# Mutating a minibinder against a head-tail adaptor protein

The target is a head-tail adaptor protein from an Armatimonadota bacterium.

Target sequence: MIARAFLNYWLRRYGESFQVGAQTHRGVFFQPPGGLLRWLFTQTELDALPRPLWAAAVAHTVNLPQNTTLLWRGATYRVVRTVEFRLNDAPVYRLVLLQPVGA

Starting binder, 77 residues: DKLEELYKRYDEIVEEEGVEDRPEGIYAFQEEKEGDKSSSRPSIALAFKKKNTNKPVYIFVSEDGEINVSEEEIEEQ

The target's site includes a helix bearing aromatic Phe6, Tyr9, Trp10 and Tyr14 alongside Arg12 and Arg13, and strands presenting Phe85, Leu87 and Tyr93. Nothing here is measured: structures and binding outcomes alike are computed. Each step mutates the current lead, the best design so far.

## Step 1: p.Tyr7Glu and p.Glu24Met

Binder Tyr7, in the first helix, rests against target Phe6 and Tyr9 and hydrogen-bonds to Ala5's backbone; strand residue Glu24 grazes target Phe30, Gln31 and Pro33. The pair is expected to improve binding and is carried forward. Glu7 keeps the packing and trades the hydrogen bond for a salt bridge with target Arg12, while Met24 stays peripheral. Either mutation could be responsible.

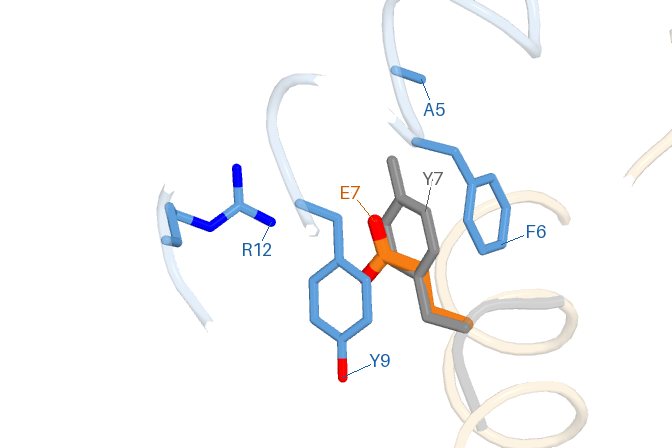
Binder p.Tyr7Glu (old side chain gray, new orange) with target Ala5, Phe6, Tyr9 and Arg12 (blue). Only one of the repeated predictions is pictured each time, with dashes for its possible hydrogen bonds; some don't hold up in repeat predictions, and the text doesn't count them.

## Step 2: p.Val14Ala and p.Ala45Glu

The binder's helical Val14 brushes target Arg13 and Tyr14, and its strand residue Ala45 brushes Trp10. After these mutations, the binder is predicted to lose affinity, so the current lead stays. Both positions remain marginal, but binder Tyr10 loses its hydrogen bond to target Trp10, suggesting an indirect disturbance.

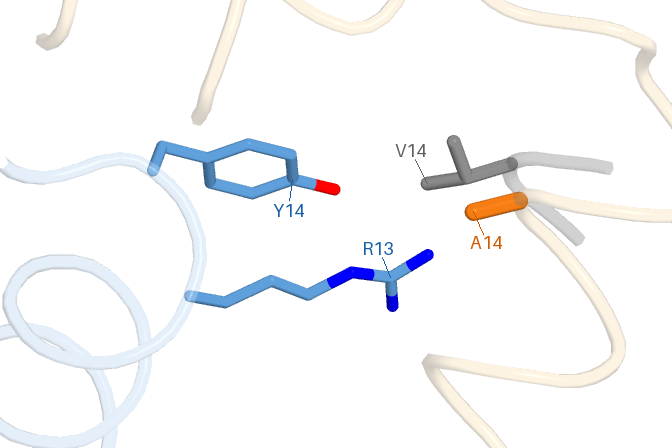
Binder p.Val14Ala with target Arg13 and Tyr14.

## Step 3: p.Glu7Tyr and p.Tyr27Ala

Binder Glu7 pairs with target Arg12, and Tyr27, in the binder's first strand, leans on target Leu36. This variant should, by prediction, bind less avidly than the current lead and is dropped. Tyr7 regains its backbone bond at the salt bridge's expense, while Ala27 only grazes target Tyr93. Losing the ring against Leu36 may contribute.

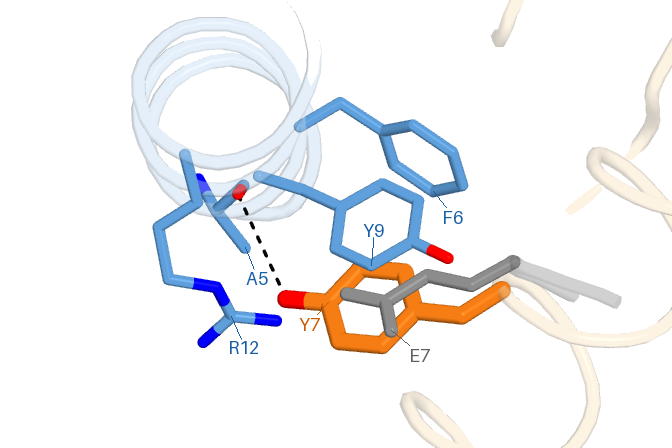
Binder p.Glu7Tyr with target Ala5, Phe6, Tyr9 and Arg12.

## Step 4: p.Glu7Asp and p.Phe48Tyr

Binder Glu7 touches target Phe6, Tyr9 and Arg12; strand residue Phe48 lies against target Tyr14. The pair is expected to weaken binding greatly and is discarded. The variant cannot be placed reliably on the target, so contacts offer no explanation.

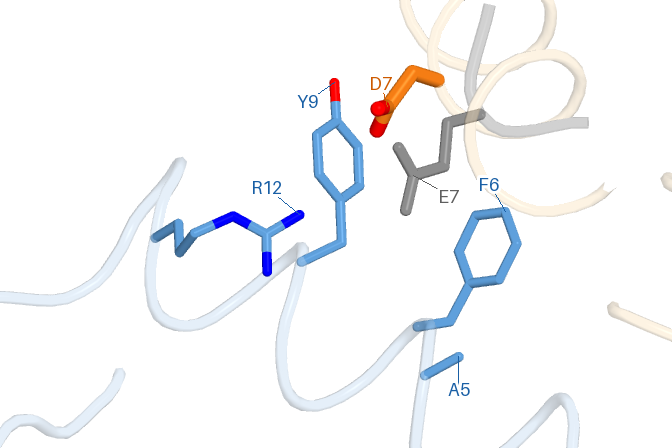
Binder p.Glu7Asp, overlaid on the earlier design's pose, with target Ala5, Phe6, Tyr9 and Arg12.

## Step 5: p.Leu6Trp and p.Asp21Val

The binder's helical Leu6 meets target Ile2 and Phe6, and its loop residue Asp21 skims target Tyr14. The prediction is a large loss in affinity, and neither mutation is kept. Both new residues retain those partners, though binder Pro23 leaves target Val28. This hardly explains so large a loss.

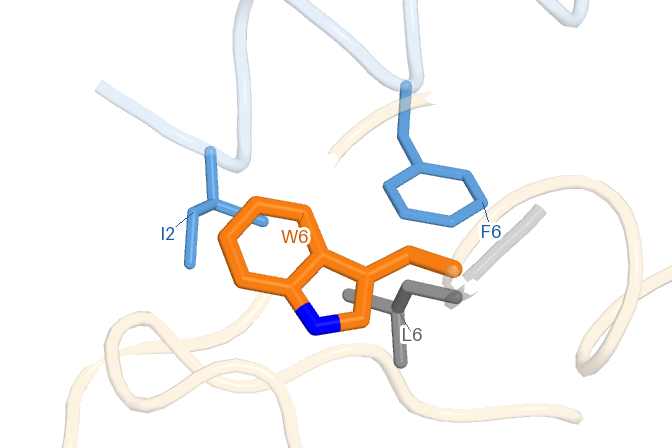
Binder p.Leu6Trp with target Ile2 and Phe6.

## Step 6: p.Leu46Gly and p.Glu76Asp

Binder Leu46, on a strand, covers target Trp10 and Tyr14; loop residue Glu76 touches target Trp39. This variant is modelled to bind less avidly and is set aside. Gly46 scarcely reaches Trp10, and Asp76 has no lasting contact. Lost hydrophobic packing and a floppier strand are plausible causes, though Asp76 may contribute.

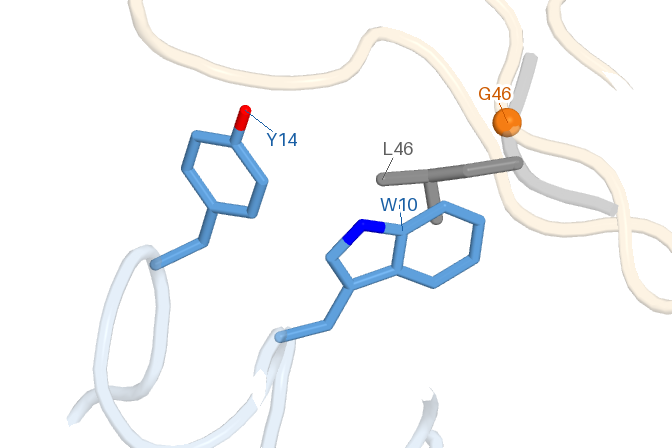
Binder p.Leu46Gly with target Trp10 and Tyr14.

## Step 7: p.Glu76Pro

Glu76, near the binder's C terminus, rests on target Trp39. The mutation is expected to leave binding about as is, and the current lead stands. Pro76 keeps that contact, which apparently needs no negative charge.

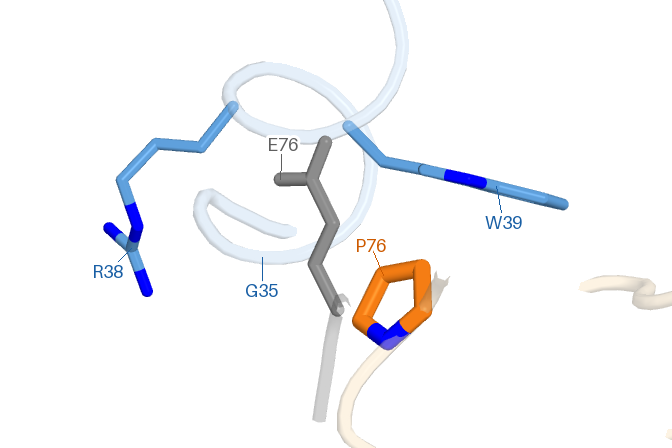
Binder p.Glu76Pro with target Gly35, Arg38 and Trp39.

## Step 8: p.Gly65Val and p.Glu76Asp

Binder Gly65, on a strand, grazes target Ile2, while Glu76 contacts target Trp39. Computed affinity falls sharply, so both mutations are dropped. Val65 remains marginal, and Asp76 again loses Trp39. Valine might also strain a backbone suited to glycine, but neither mutation is tested alone.

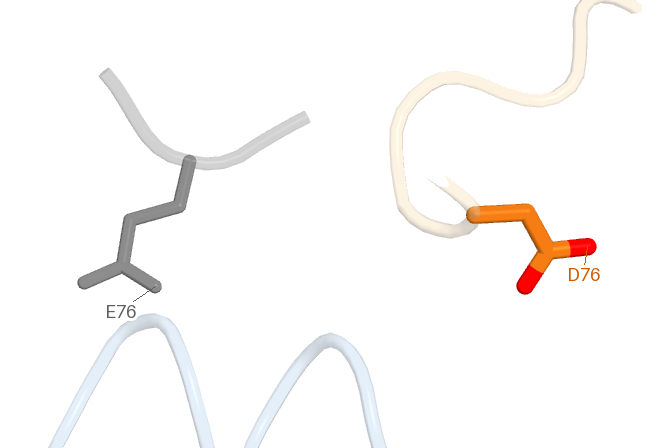
Binder p.Glu76Asp, with the old binder overlaid on the new pose and no target residue near enough to draw.

## Step 9: p.Glu7Arg and p.Val61Ile

Binder Glu7 bridges to target Arg12, and both it and strand residue Val61 touch target Phe6. The variant is predicted to bind about as avidly as the current lead, which stays. Arg7 retains only target Tyr9, while Ile61 adds Trp10. Either the effects cancel or the salt bridge matters little.

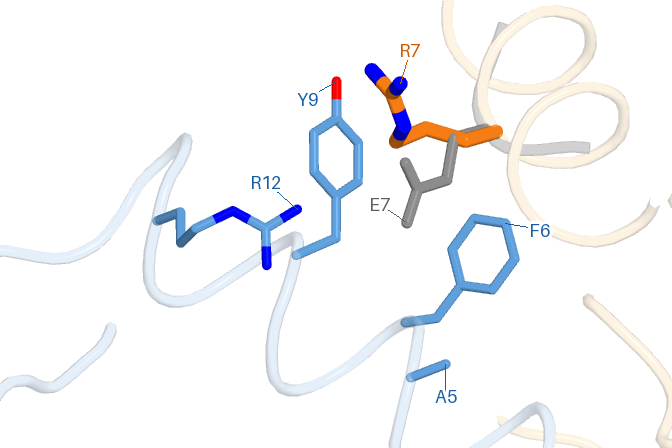
Binder p.Glu7Arg with target Ala5, Phe6, Tyr9 and Arg12.

## Step 10: p.Tyr10Gln and p.Ile44Trp

The binder's helical Tyr10 nestles among target Phe6, Tyr9, Trp10 and Tyr14, hydrogen-bonding to the last two; strand residue Ile44 meets target Ala3, Trp10 and Tyr93. The pair is expected to weaken binding severely and is rejected. No dependable bound structure emerges, so lost aromatic packing and crowding by tryptophan remain guesses.

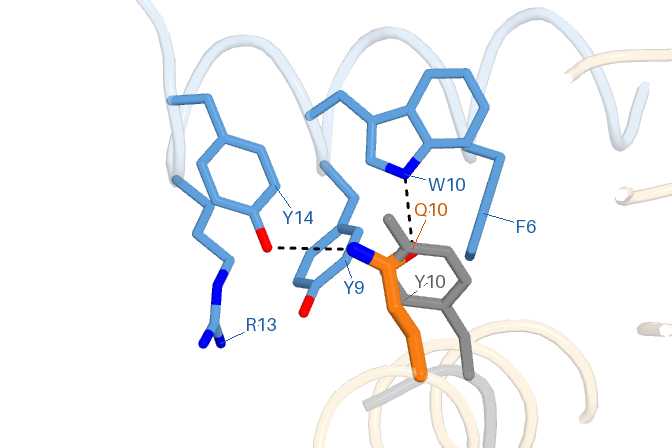
Binder p.Tyr10Gln with target Phe6, Tyr9, Trp10, Arg13 and Tyr14.

## Step 11: p.Gln30Ile and p.Glu63Ala

From the binder's loops, Gln30 hydrogen-bonds to target Asn88, and Glu63 to the backbone of target Ile2 and Ala3. Predicted affinity drops steeply, leaving the current lead in place. Ile30 makes no persistent contact, Ala63 only faint ones, and binder Glu7 loses its salt bridge. Nonpolar side chains cannot replace those hydrogen bonds, which probably anchor the loops.

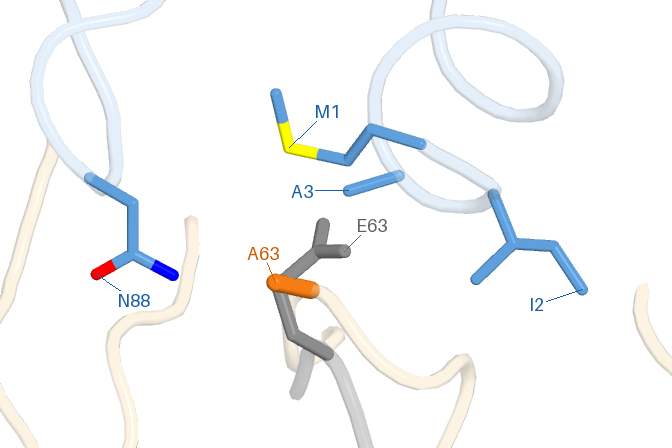
Binder p.Glu63Ala with target Met1, Ile2, Ala3 and Asn88.

## Step 12: p.Asp11Leu and p.Val61Ile

The binder's helical Asp11 hydrogen-bonds to target Tyr9 and pairs with Arg13; binder Val61 touches target Phe6. This variant is expected to bind less avidly and is not kept. Leu11 merely packs against the same partners, and Ile61 again adds target Trp10. Since Ile61 appears tolerated in step 9, the lost polar bonds are the likelier cause.

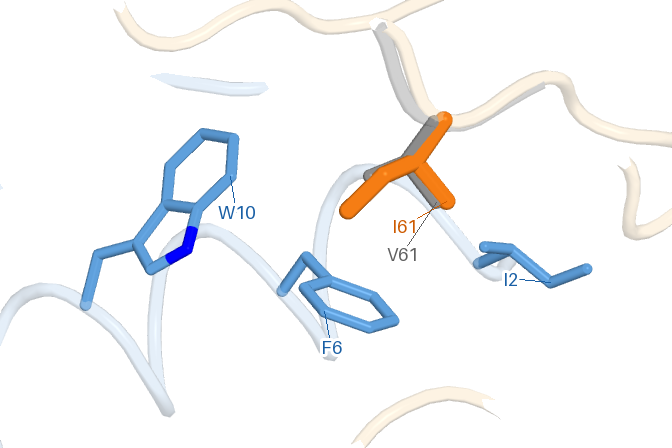
Binder p.Val61Ile with target Ile2, Phe6 and Trp10.

## Step 13: p.Ala28Asp

Ala28, in the binder's first strand, sits against target Leu87. The mutation is expected to weaken binding and is dropped. Asp28 adds contacts with target Phe85 and Tyr93 and a hydrogen bond to Arg86's backbone, but burying a charge among hydrophobic residues probably costs more than these repay.

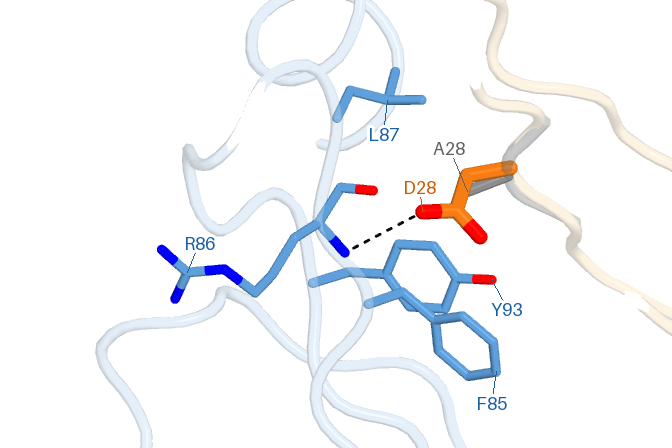
Binder p.Ala28Asp with target Phe85, Arg86, Leu87 and Tyr93.

## Step 14: p.Ile44Pro

Binder Ile44 contacts target Ala3, Trp10 and Tyr93. After this mutation, the binder shows a large computed loss in affinity, so the current lead stays. Pro44 loses Ala3, and several contacts shift elsewhere. Proline, with its constrained backbone and no amide hydrogen, likely distorts the strand.

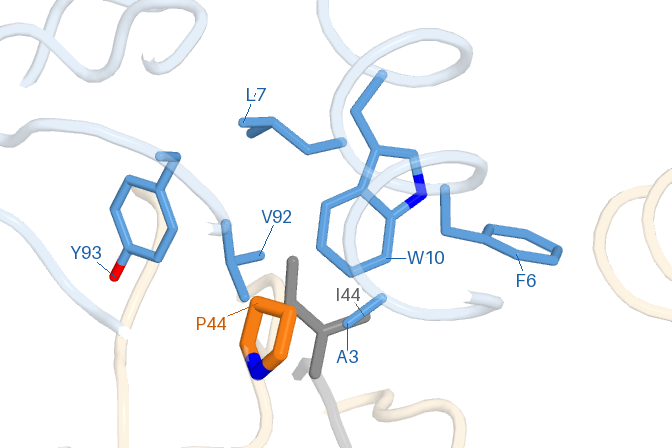
Binder p.Ile44Pro with target Ala3, Phe6, Leu7, Trp10, Val92 and Tyr93.

## Step 15: p.Tyr10Phe

Binder Tyr10 lies in the target's aromatic cluster, hydrogen-bonded to Trp10 and Tyr14. The variant is predicted to bind more avidly and becomes the current lead. Phe10 contacts just target Phe6 and Trp10, without hydrogen bonds. Perhaps those bonds do not repay the cost of stripping water from the hydroxyl.

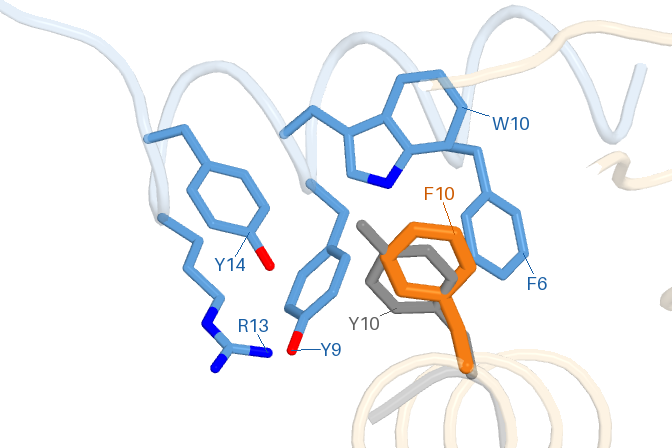
Binder p.Tyr10Phe with target Phe6, Tyr9, Trp10, Arg13 and Tyr14.

## Step 16: p.Glu7Tyr

Binder Glu7 still meets target Phe6, Tyr9 and Arg12. The reversion is expected to leave binding roughly unchanged, and Glu7 stays. Tyr7 exchanges the salt bridge for packing and a backbone hydrogen bond with target Ala5. This hints that the accompanying mutations matter in steps 1 and 3, although the binder now carries Phe10.

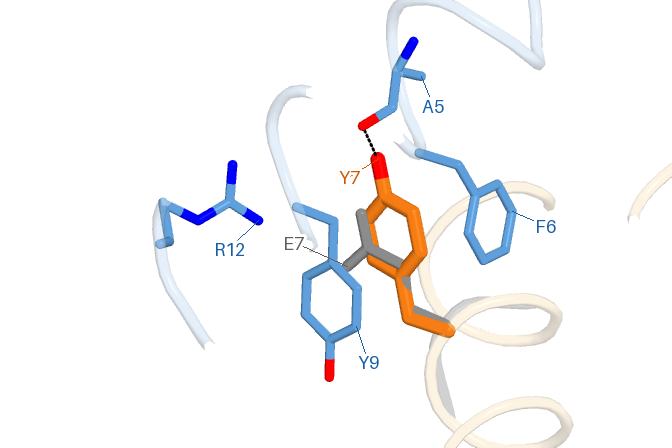
Binder p.Glu7Tyr with target Ala5, Phe6, Tyr9 and Arg12.

## Step 17: p.Arg22His and p.Ser43Asp

Binder Arg22, in a loop, pairs with target Glu16 and hydrogen-bonds to Phe29's backbone, near the like-charged Arg73; the binder's strand residue Ser43 skims target Leu87. Modelled affinity falls, and both mutations are discarded. His22 keeps the backbone bond and touches target Tyr14 but loses the salt bridge, while Asp43 presses a charge against Leu87. Either could hurt.

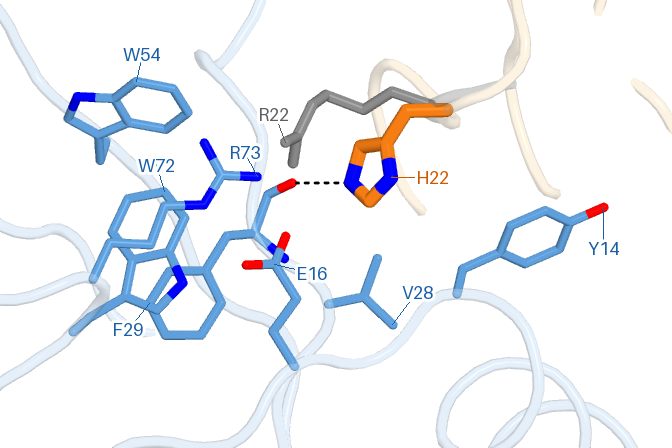
Binder p.Arg22His with target residues including Tyr14, Glu16, Phe29 and Arg73.

## Step 18: p.Ala28Leu and p.Ser43Gly

Binder Ala28 now touches target Leu87 and Tyr93, and Ser43 grazes Leu87. The variant is expected to bind more avidly and becomes the current lead. Leu28 spreads across target Phe85, Arg86, Leu87 and Val92, while Gly43 stays marginal. Fuller hydrophobic packing is a plausible reason, though glycine's share is unresolved.

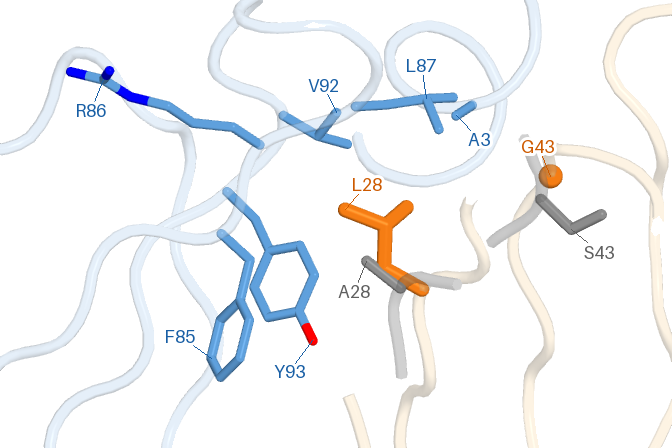
Binder p.Ala28Leu and p.Ser43Gly with target Ala3, Phe85, Arg86, Leu87, Val92 and Tyr93.

## The resulting design

The best design carries p.Tyr7Glu, p.Tyr10Phe, p.Glu24Met, p.Ala28Leu and p.Ser43Gly. It is predicted to bind far better than the start, with a confidently modelled interface.

Final sequence: DKLEELEKRFDEIVEEEGVEDRPMGIYLFQEEKEGDKSSSRPGIALAFKKKNTNKPVYIFVSEDGEINVSEEEIEEQ

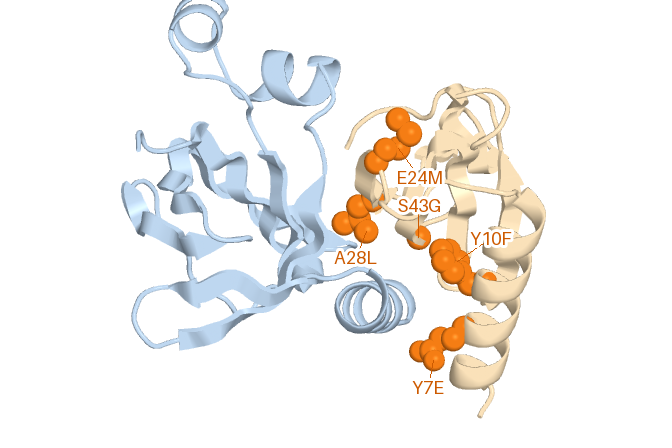
The final complex, with target pale blue, binder pale orange and side chains differing from the start as orange spheres.

## What this target wants from a binder

The predictions favor a hydrophobic center. Against the target's aromatic helix, binder position 10 does better with phenylalanine than tyrosine, alongside nonpolar Leu6, Ile26, Ile44, Leu46, Phe48 and Val61. Facing target Phe85 and Leu87, they favor leucine at binder position 28, tested only together with Gly43.

Around that center, they favor keeping polar partners: binder Asp11 with target Arg13, Arg22 with Glu16, Gln30 with Asn88's backbone, and Glu63 with the target's N-terminal backbone. This evidence comes from paired mutations, as does the case for keeping binder Met24 and Tyr27. Binder position 7 appears permissive, accepting glutamate or tyrosine, and position 76 accepts glutamate or proline.

In the binder, the predictions argue most directly against aspartate at 28 and proline at 44, and more tentatively against added bulk at 6, 44 or 65, glycine at 46, and Asp7 combined with Tyr48. An extra hydrogen bond need not improve predicted binding when it brings a polar group into a hydrophobic patch.